The target was a spore coat protein from Alicyclobacillaceae.

Target sequence: MLEGCTMTPSEGHDVSIRGRKNIEVTGVSSVESFDVNQFSLITSGGPLAIRGTNLHMKHLDLEEGVVVIEGTLSSLDYTVDGKNSKKSLAKRLLR

Starting minibinder sequence: SKKREQIKAQLKNLHKLLDKKIKEIKASGKGGSKKARKKIRKLKKIFQNLIDQLQEKLKKAKS

Structure prediction before any mutation:
């Protein structure tokens, strides 16, 4: 199974997207910031930026580590977690 | 302006969600318990941080 080759499976962190309008994120440690166009979350899978339009937080439960966002999803971007984060290397690799 | 209205809408949504979640915590068990108060305090801290960020953005958007 090729899935077993990832460095660390994010079994405590998942993103579920329904119709590009309802985004459920698990494994969330905190909500760093948000806007109608972007949510910045700290997850066990790393810092995650969710971009879209008319985004708003529908539900938050940090004991379970769940955040539900409603709106129209445009992109998901896991920002680089580590020493290379300032260079935006993950952004270049994801293009 | 449109930016200010969007920020105000987000602030309103945060307060609504916080109130809803507090009610859920109080209703889910023995409302008013020490565990429930601790959950509410943690929740308020997170929401306050987000509210502060939005209020700063609102100031920059000029009234």
């Amino acid at each position: 199974m090729l899935e077993g080759c990832t460095m660390t499976p994010s079994e405590g962190h998942d993103v579920s997207i329904r119709g590009r309008k309802n985004i459920e994120v698990t494994g969330v440690s905190s909500v760093e910031s948000f806007d109608v166009n972007q949510f910045s979350l700290i997850t066990s899978g790393g810092p995650l930026a969710i971009r879209g339009t008319n985004l708003h937080m529908k539900h938050l439960d940090l004991e379970e580590g769940v955040v539900v966002i409603e709106g129209t999803l445009s992109s998901l971007d896991y920002t680089v977690d580590g020493k290379n984060s300032k260079k935006s290397l993950a952004k270049r690799l994801l293009r | 302006s449109k930016k200010r209205e969007q920020i105000k809408a987000q602030l309103k949504n945060l307060h609504k969600l916080l109130d809803k979640k507090i009610k859920e915590i109080k209703a889910s068990g023995k409302g008013g318990s020490k565990k429930a108060r601790k959950k509410i305090r943690k929740l308020k801290k997170i929401f306050q941080n987000l509210i502060d960020q939005l209020q700063e953005k609102l100031k920059k958007a000029k009234s």

All structures and effects described here were predicted by computation, and none rests on a binding measurement.

## Mutant 1

The combination of Q6R, L14D and K39Q ranked worse than the starting design. On the binder's first helix, Gln6 had touched target Val36 and Leu14 had rested against target Phe34, while Lys39 on the second helix had formed a salt bridge with target Glu63. The mutant could not be placed reliably. A carboxylate beside an aromatic ring and the loss of a charge pair were both plausible costs.

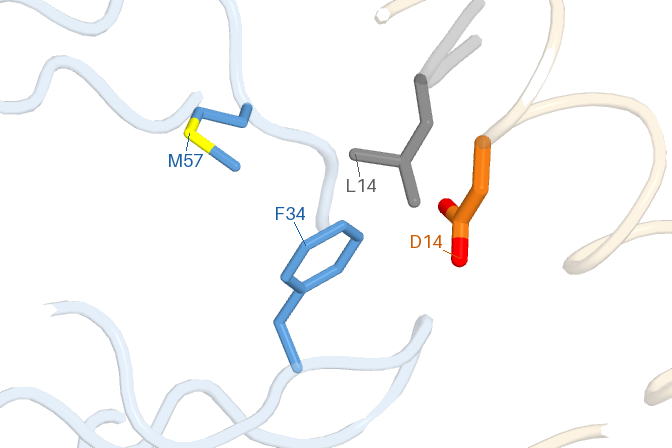
L14D near target Phe34 and Met57, with the old side chain in gray, the new one in orange and target residues in blue. The close-ups each come from a single predicted structure, whose polar contacts are dashed; a bond that most other predictions lack is treated as absent in the text.

## Mutant 2

With N13S and I46R, predicted affinity fell. Binder Asn13 had touched target His56 and hydrogen-bonded to the backbone of target Met57, and binder Ile46 had lain against target Leu62. No dependable binding mode emerged. Serine may have been too short for the bond, or arginine too polar for the leucine.

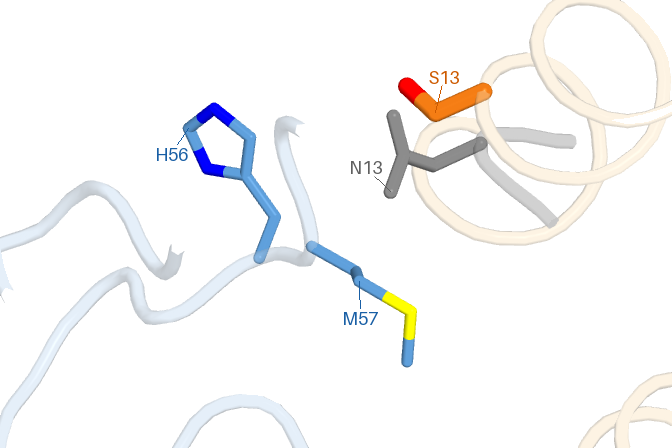
N13S beside target His56 and Met57.

## Mutant 3

I7L with Q10N outperformed the starting design in silico and became the best design so far. Binder Leu7 grazed target Asp35 and Val36, where isoleucine had made no stable contact. The shorter Asn10 still met target Phe34 but gave up glutamine's contact with Val36 and its bond to the Asp35 backbone. Binder Lys3 gained a salt bridge with target Asp35, which may have compensated.

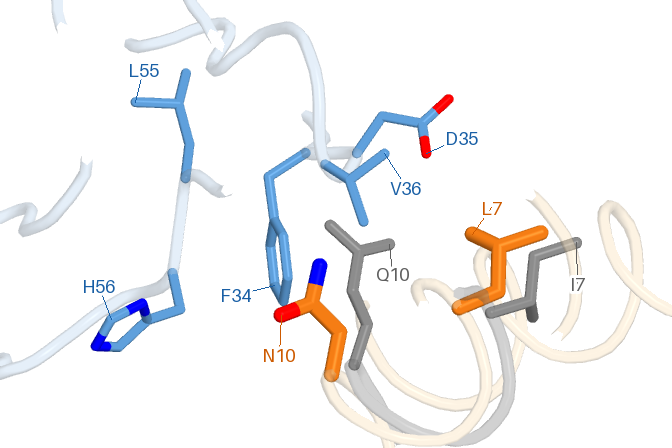
Q10N and I7L near target Phe34, Asp35 and Val36.

## Mutant 4

L14H and L50H together ranked far worse than the best design so far. Both binder leucines had contacted target Phe34, one from each helix, and Leu50 had also reached target Val31. The mutant's position was uncertain, but two polar rings probably suited this hydrophobic patch poorly.

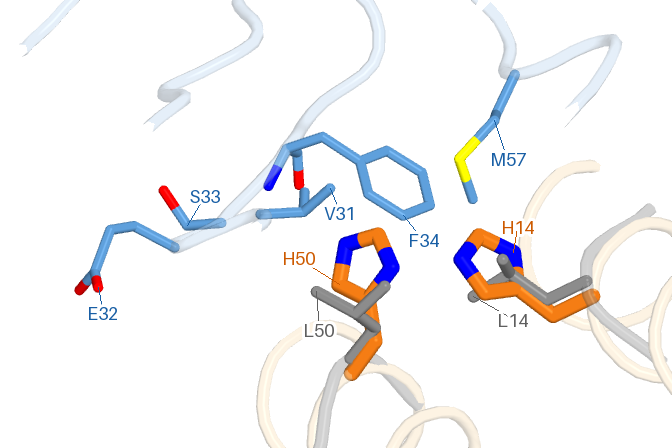
L50H and L14H overlaid on the earlier design's pose, near target Val31, Phe34 and Met57.

## Mutant 5

The mutant carrying L7S and K57Q underperformed in silico and yielded no trustworthy complex. Binder Leu7 had only brushed target Asp35 and Val36, whereas binder Lys57 had formed a salt bridge with Asp35. Neutral glutamine could not supply that charge pair, although the smaller, polar serine may also have contributed.

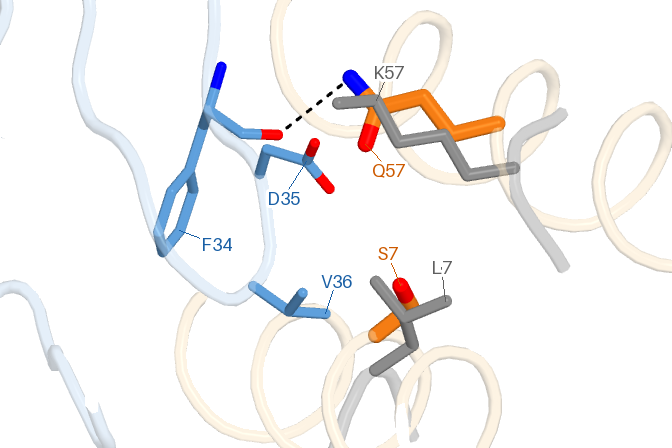
K57Q and L7S near target Phe34, Asp35 and Val36.

## Mutant 6

After N13V and L54D, predicted affinity fell sharply, and the binding mode was unresolved. Valine lacked a polar group to replace binder Asn13's bond to the target Met57 backbone. Aspartate put a charge where binder Leu54 had met target Phe34, near the acidic Asp35. Either change could have been costly.

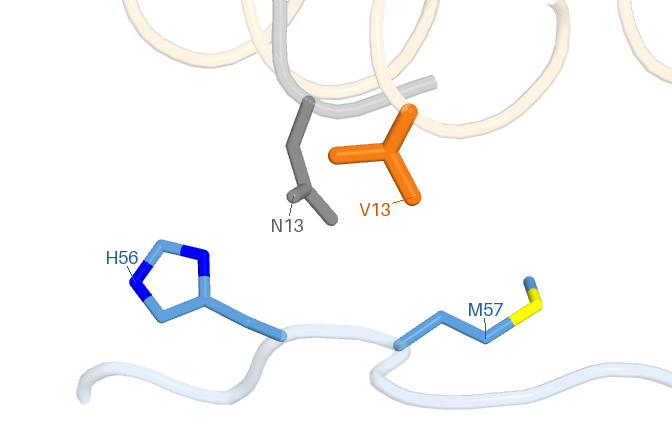
N13V beside target His56 and Met57.

## Mutant 7

L17K alone ranked far worse. Binder Leu17, on the first helix, had lain against Met57 and Lys58 of a target strand. The mutant had no reliable placement, but lysine presumably exchanged useful nonpolar contact for a positive charge next to another lysine.

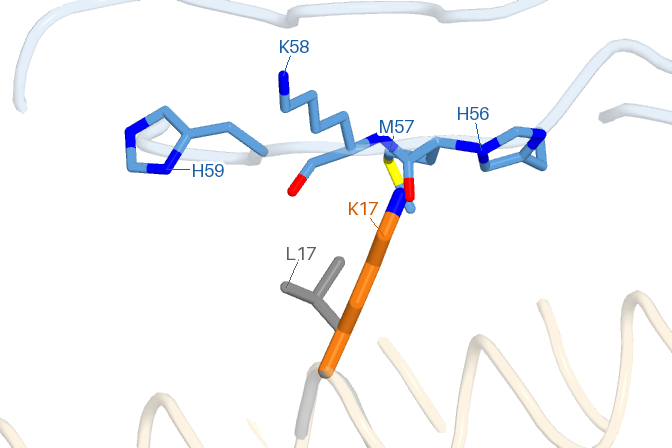
L17K overlaid on the earlier design's pose, beside target Met57, Lys58 and His59.

## Mutant 8

Together, Q6A, K39M and Q53R underperformed in silico by a wide margin. Binder Gln6 had contacted target Val36, and binder Lys39 had by then only skimmed target Glu63. Binder Gln53 had touched target Ser33 and bonded to the Glu32 backbone. Losing that bond was one possible cause, but no credible complex was obtained and the three effects could not be separated.

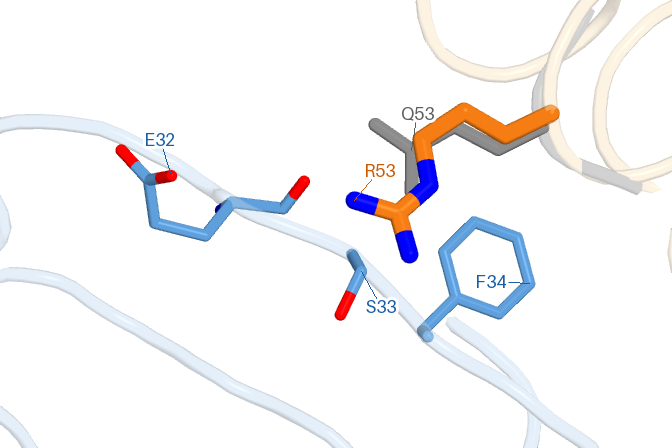
Q53R overlaid on the earlier design's pose, beside target Glu32, Ser33 and Phe34.

## Mutant 9

N10D with K21R lowered predicted affinity and left the binder's position in doubt. Binder Asn10 had met target Phe34, and binder Lys21 had lightly touched target His59 and Leu60. Aspartate kept asparagine's size but added a charge that nearby target Asp35 may have repelled. The bulkier arginine could also have played a part.

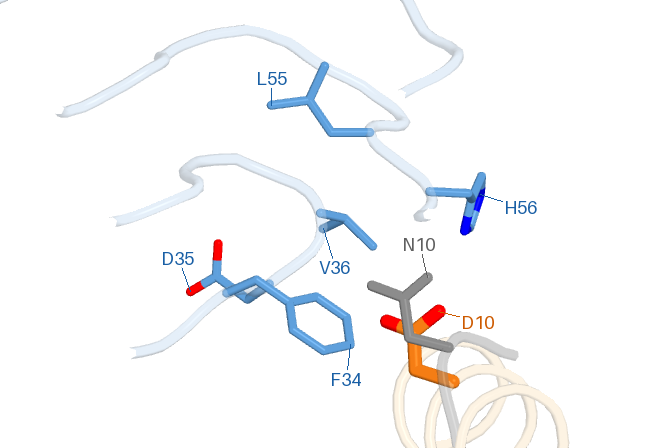
N10D near target Phe34, Asp35 and Val36.

## Mutant 10

The single mutation L54Y ranked far worse. Binder Leu54, late in the second helix, had rested against target Phe34. Although no reliable complex was available to inspect, the result suggested that a larger ring with a polar hydroxyl did not fit this site.

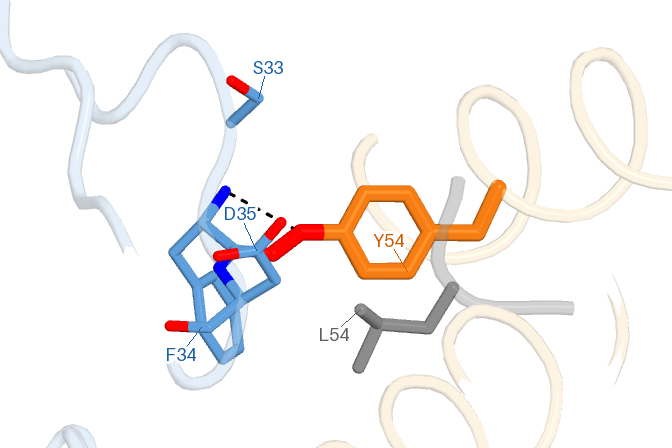
L54Y beside target Ser33, Phe34 and Asp35.

## Mutant 11

With K2L, K21N and E24K, predicted affinity rose, and all three were carried forward. Binder Asn21 bonded to the target Leu60 backbone, replacing lysine's marginal contacts. Binder Lys24 formed a salt bridge with target Asp61, which glutamate would have tended to repel. Position 2 stayed out of contact.

Elsewhere, binder Leu43 gained contact with target Leu62 and binder Leu50 with target Ser33, while binder Lys3 lost target Asp35 and binder Leu17 lost target Lys58. The new polar pairs offered a likely explanation, though neither was tested alone.

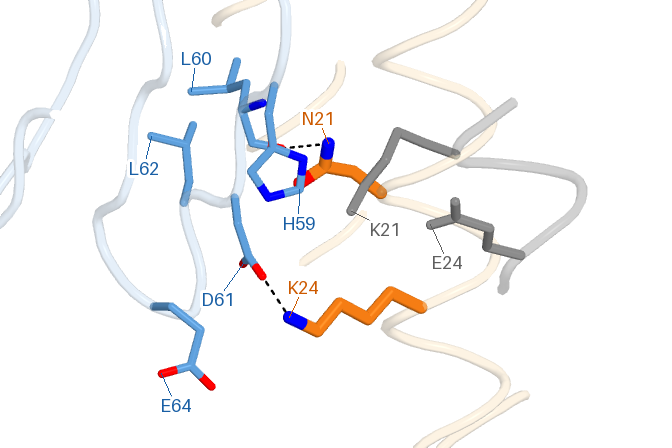
K21N and E24K near target Leu60, Asp61 and Glu64.

## Mutant 12

L14F and L17I left the ranking essentially unchanged and were not kept. Binder Phe14 preserved the contact with target Phe34 and added Met57, while binder Ile17 kept Met57 but lost His59. Binder Lys24 also fitted less closely against target Asp61, and binder Leu50 lost target Phe34. These hydrophobic replacements seemed tolerated, with gains and losses perhaps cancelling.

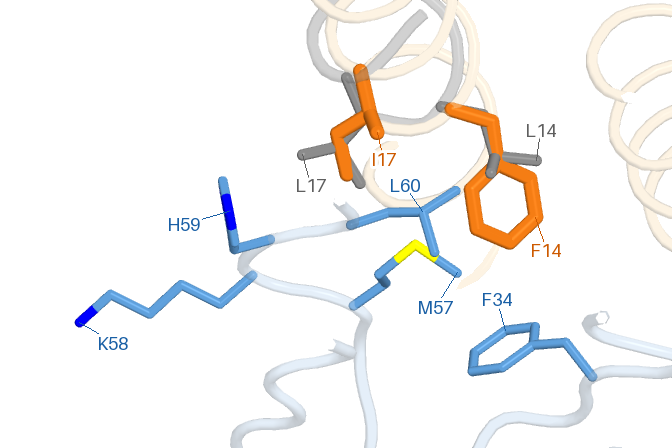
L17I and L14F near target Phe34, Met57 and His59.

## Mutant 13

Under N49R, predicted affinity held about steady, and the mutation was not adopted. Binder Asn49 had scarcely reached target Glu32, whereas arginine formed both a salt bridge and a backbone hydrogen bond with it. The contacts did not explain the lack of gain, though ordering a long, flexible side chain can offset such bonds.

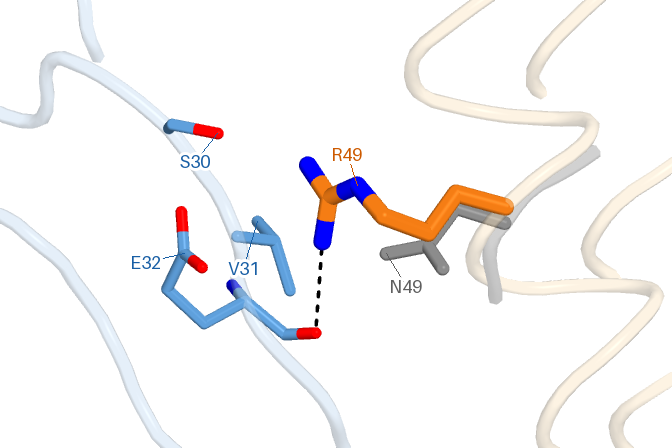
N49R near target Ser30, Val31 and Glu32.

## Mutant 14

H15Y with L43V ranked far better and became the best design so far. Binder position 15 made no lasting target contact before or after, and the smaller Val43 kept leucine's contact with target Leu62. Binder Phe47 now also reached target Leu62, and binder Ser28 bonded to target Glu63. Valine may have let this target loop settle closer, but a contribution from Tyr15 could not be excluded.

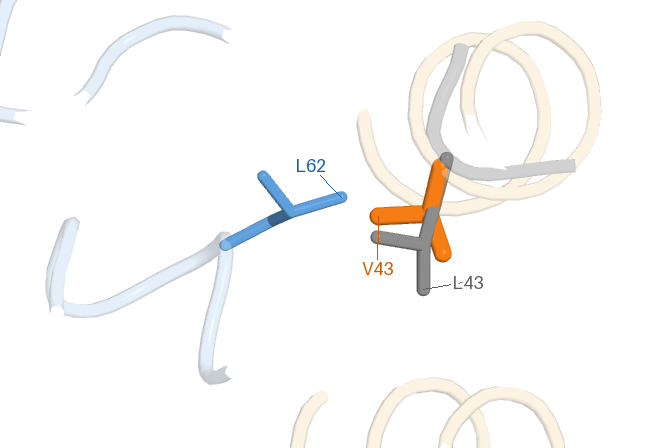
L43V beside target Leu62, with the old binder overlaid on the new pose.

## Mutant 15

K3E outperformed the best design so far in silico and was retained. Neither residue at binder position 3 made a stable target contact, so the interface did not account for the gain. Glutamate may have stabilized the start of the helix, where negative charge is generally favorable.

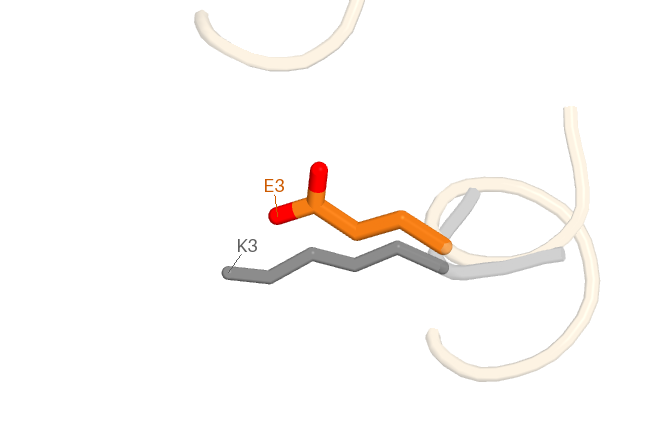
K3E with the old binder overlaid on the new pose, and no target residue close enough to be drawn.

## Mutant 16

Q53H ranked worse. Binder Gln53 had hydrogen-bonded to the backbone of target Glu32, whereas histidine only brushed target Phe34 and Asp35. The shorter, more rigid side chain apparently could not reproduce the bond that glutamine's amide made to the strand.

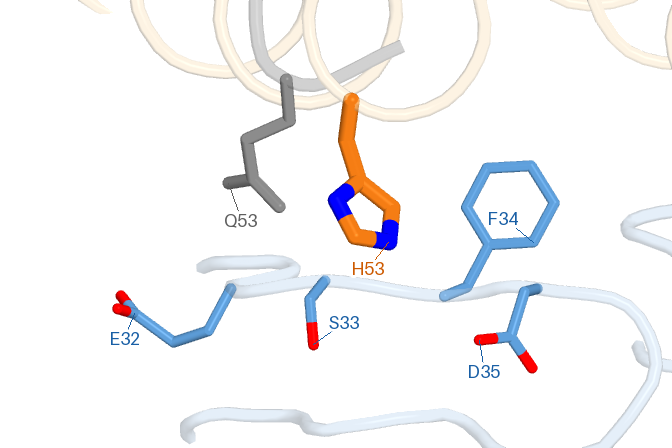
Q53H near target Glu32, Phe34 and Asp35.

## Mutant 17

On introducing L50N, predicted affinity fell. Binder Leu50 had covered target Val31, Ser33 and Phe34. Asparagine still touched Val31 and Phe34 and added a bond to the Val31 backbone, but lost Ser33. The new bond probably did not repay the loss of nonpolar surface.

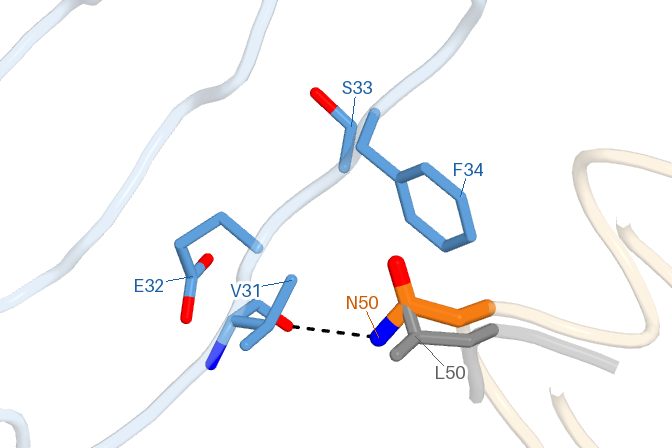
L50N beside target Val31, Ser33 and Phe34.

## Mutant 18

Combining Q6M, L50N and Q53H gave a design that underperformed markedly in silico. Binder Met6 grazed target Val36, as glutamine had. Binder Asn50 retained only target Phe34, binder His53 made no stable contact, and binder Ile25 lost target Glu63. The two second-helix mutations had each been unfavorable alone, and their costs plausibly accumulated.

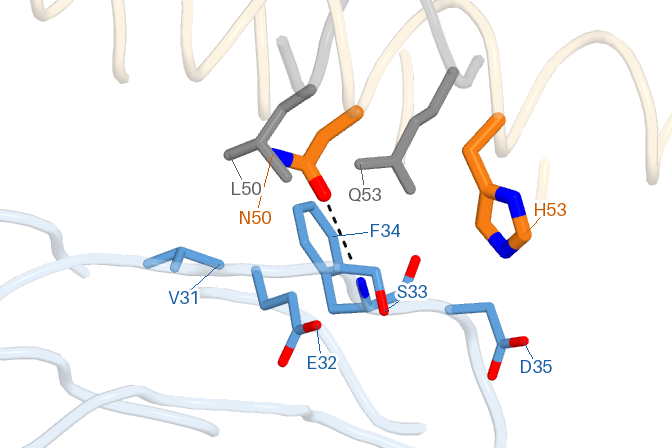
L50N and Q53H near target Val31, Glu32 and Phe34.

## Best design and interface requirements

Mutant 15 was the best design overall and ranked far better than the start. It carried K2L, K3E, I7L, Q10N, H15Y, K21N, E24K and L43V.

Final sequence: SLEREQLKANLKNLYKLLDKNIKKIKASGKGGSKKARKKIRKVKKIFQNLIDQLQEKLKKAKS

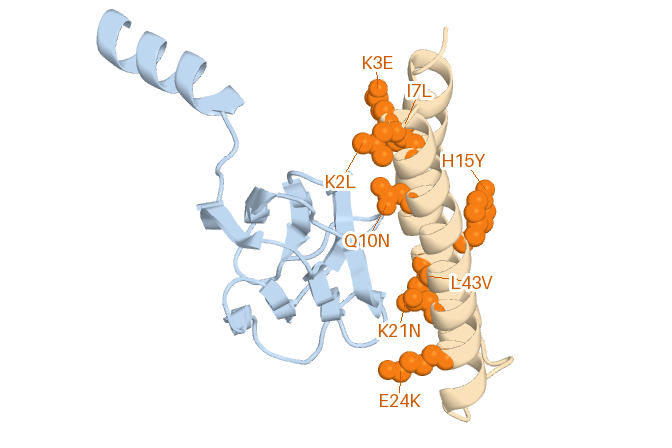
The final complex, with the target in pale blue, the binder in pale orange and side chains differing from the start as orange spheres.

The predictions favored hydrophobic cover for two target regions. Binder Leu14, Leu17 and Leu50 covered the patch around target Val31, Phe34 and Met57. Binder Val43, Ile46 and Phe47 gathered around target Leu62, with Val43 also reaching Met7 and Ile46 reaching Cys5 and Thr6. Leucine was also preferred at binder position 54, although it was not a steady contact in the final complex.

Around these regions, the favored design used neutral amides. Binder Asn13 bonded to the target backbone at Met57, Asn21 at Leu60 and Leu62, and Gln53 at Glu32, while Asn10 lay against target Phe34. Positive charge complemented the target's acidic residues, with binder Lys24 pairing with Asp61 and Glu64, and binder Lys39 with Glu63.

Judging from single mutations, the predictions argued against lysine at binder position 17, asparagine at 50, histidine at 53 and tyrosine at 54. Combined mutations suggested, less directly, avoiding charged or polar residues at 14 and 46 and acidic ones at 10 and 54. An added salt bridge at 49 brought no predicted benefit, and the predictions favored preserving nonpolar contact over trading it for a hydrogen bond.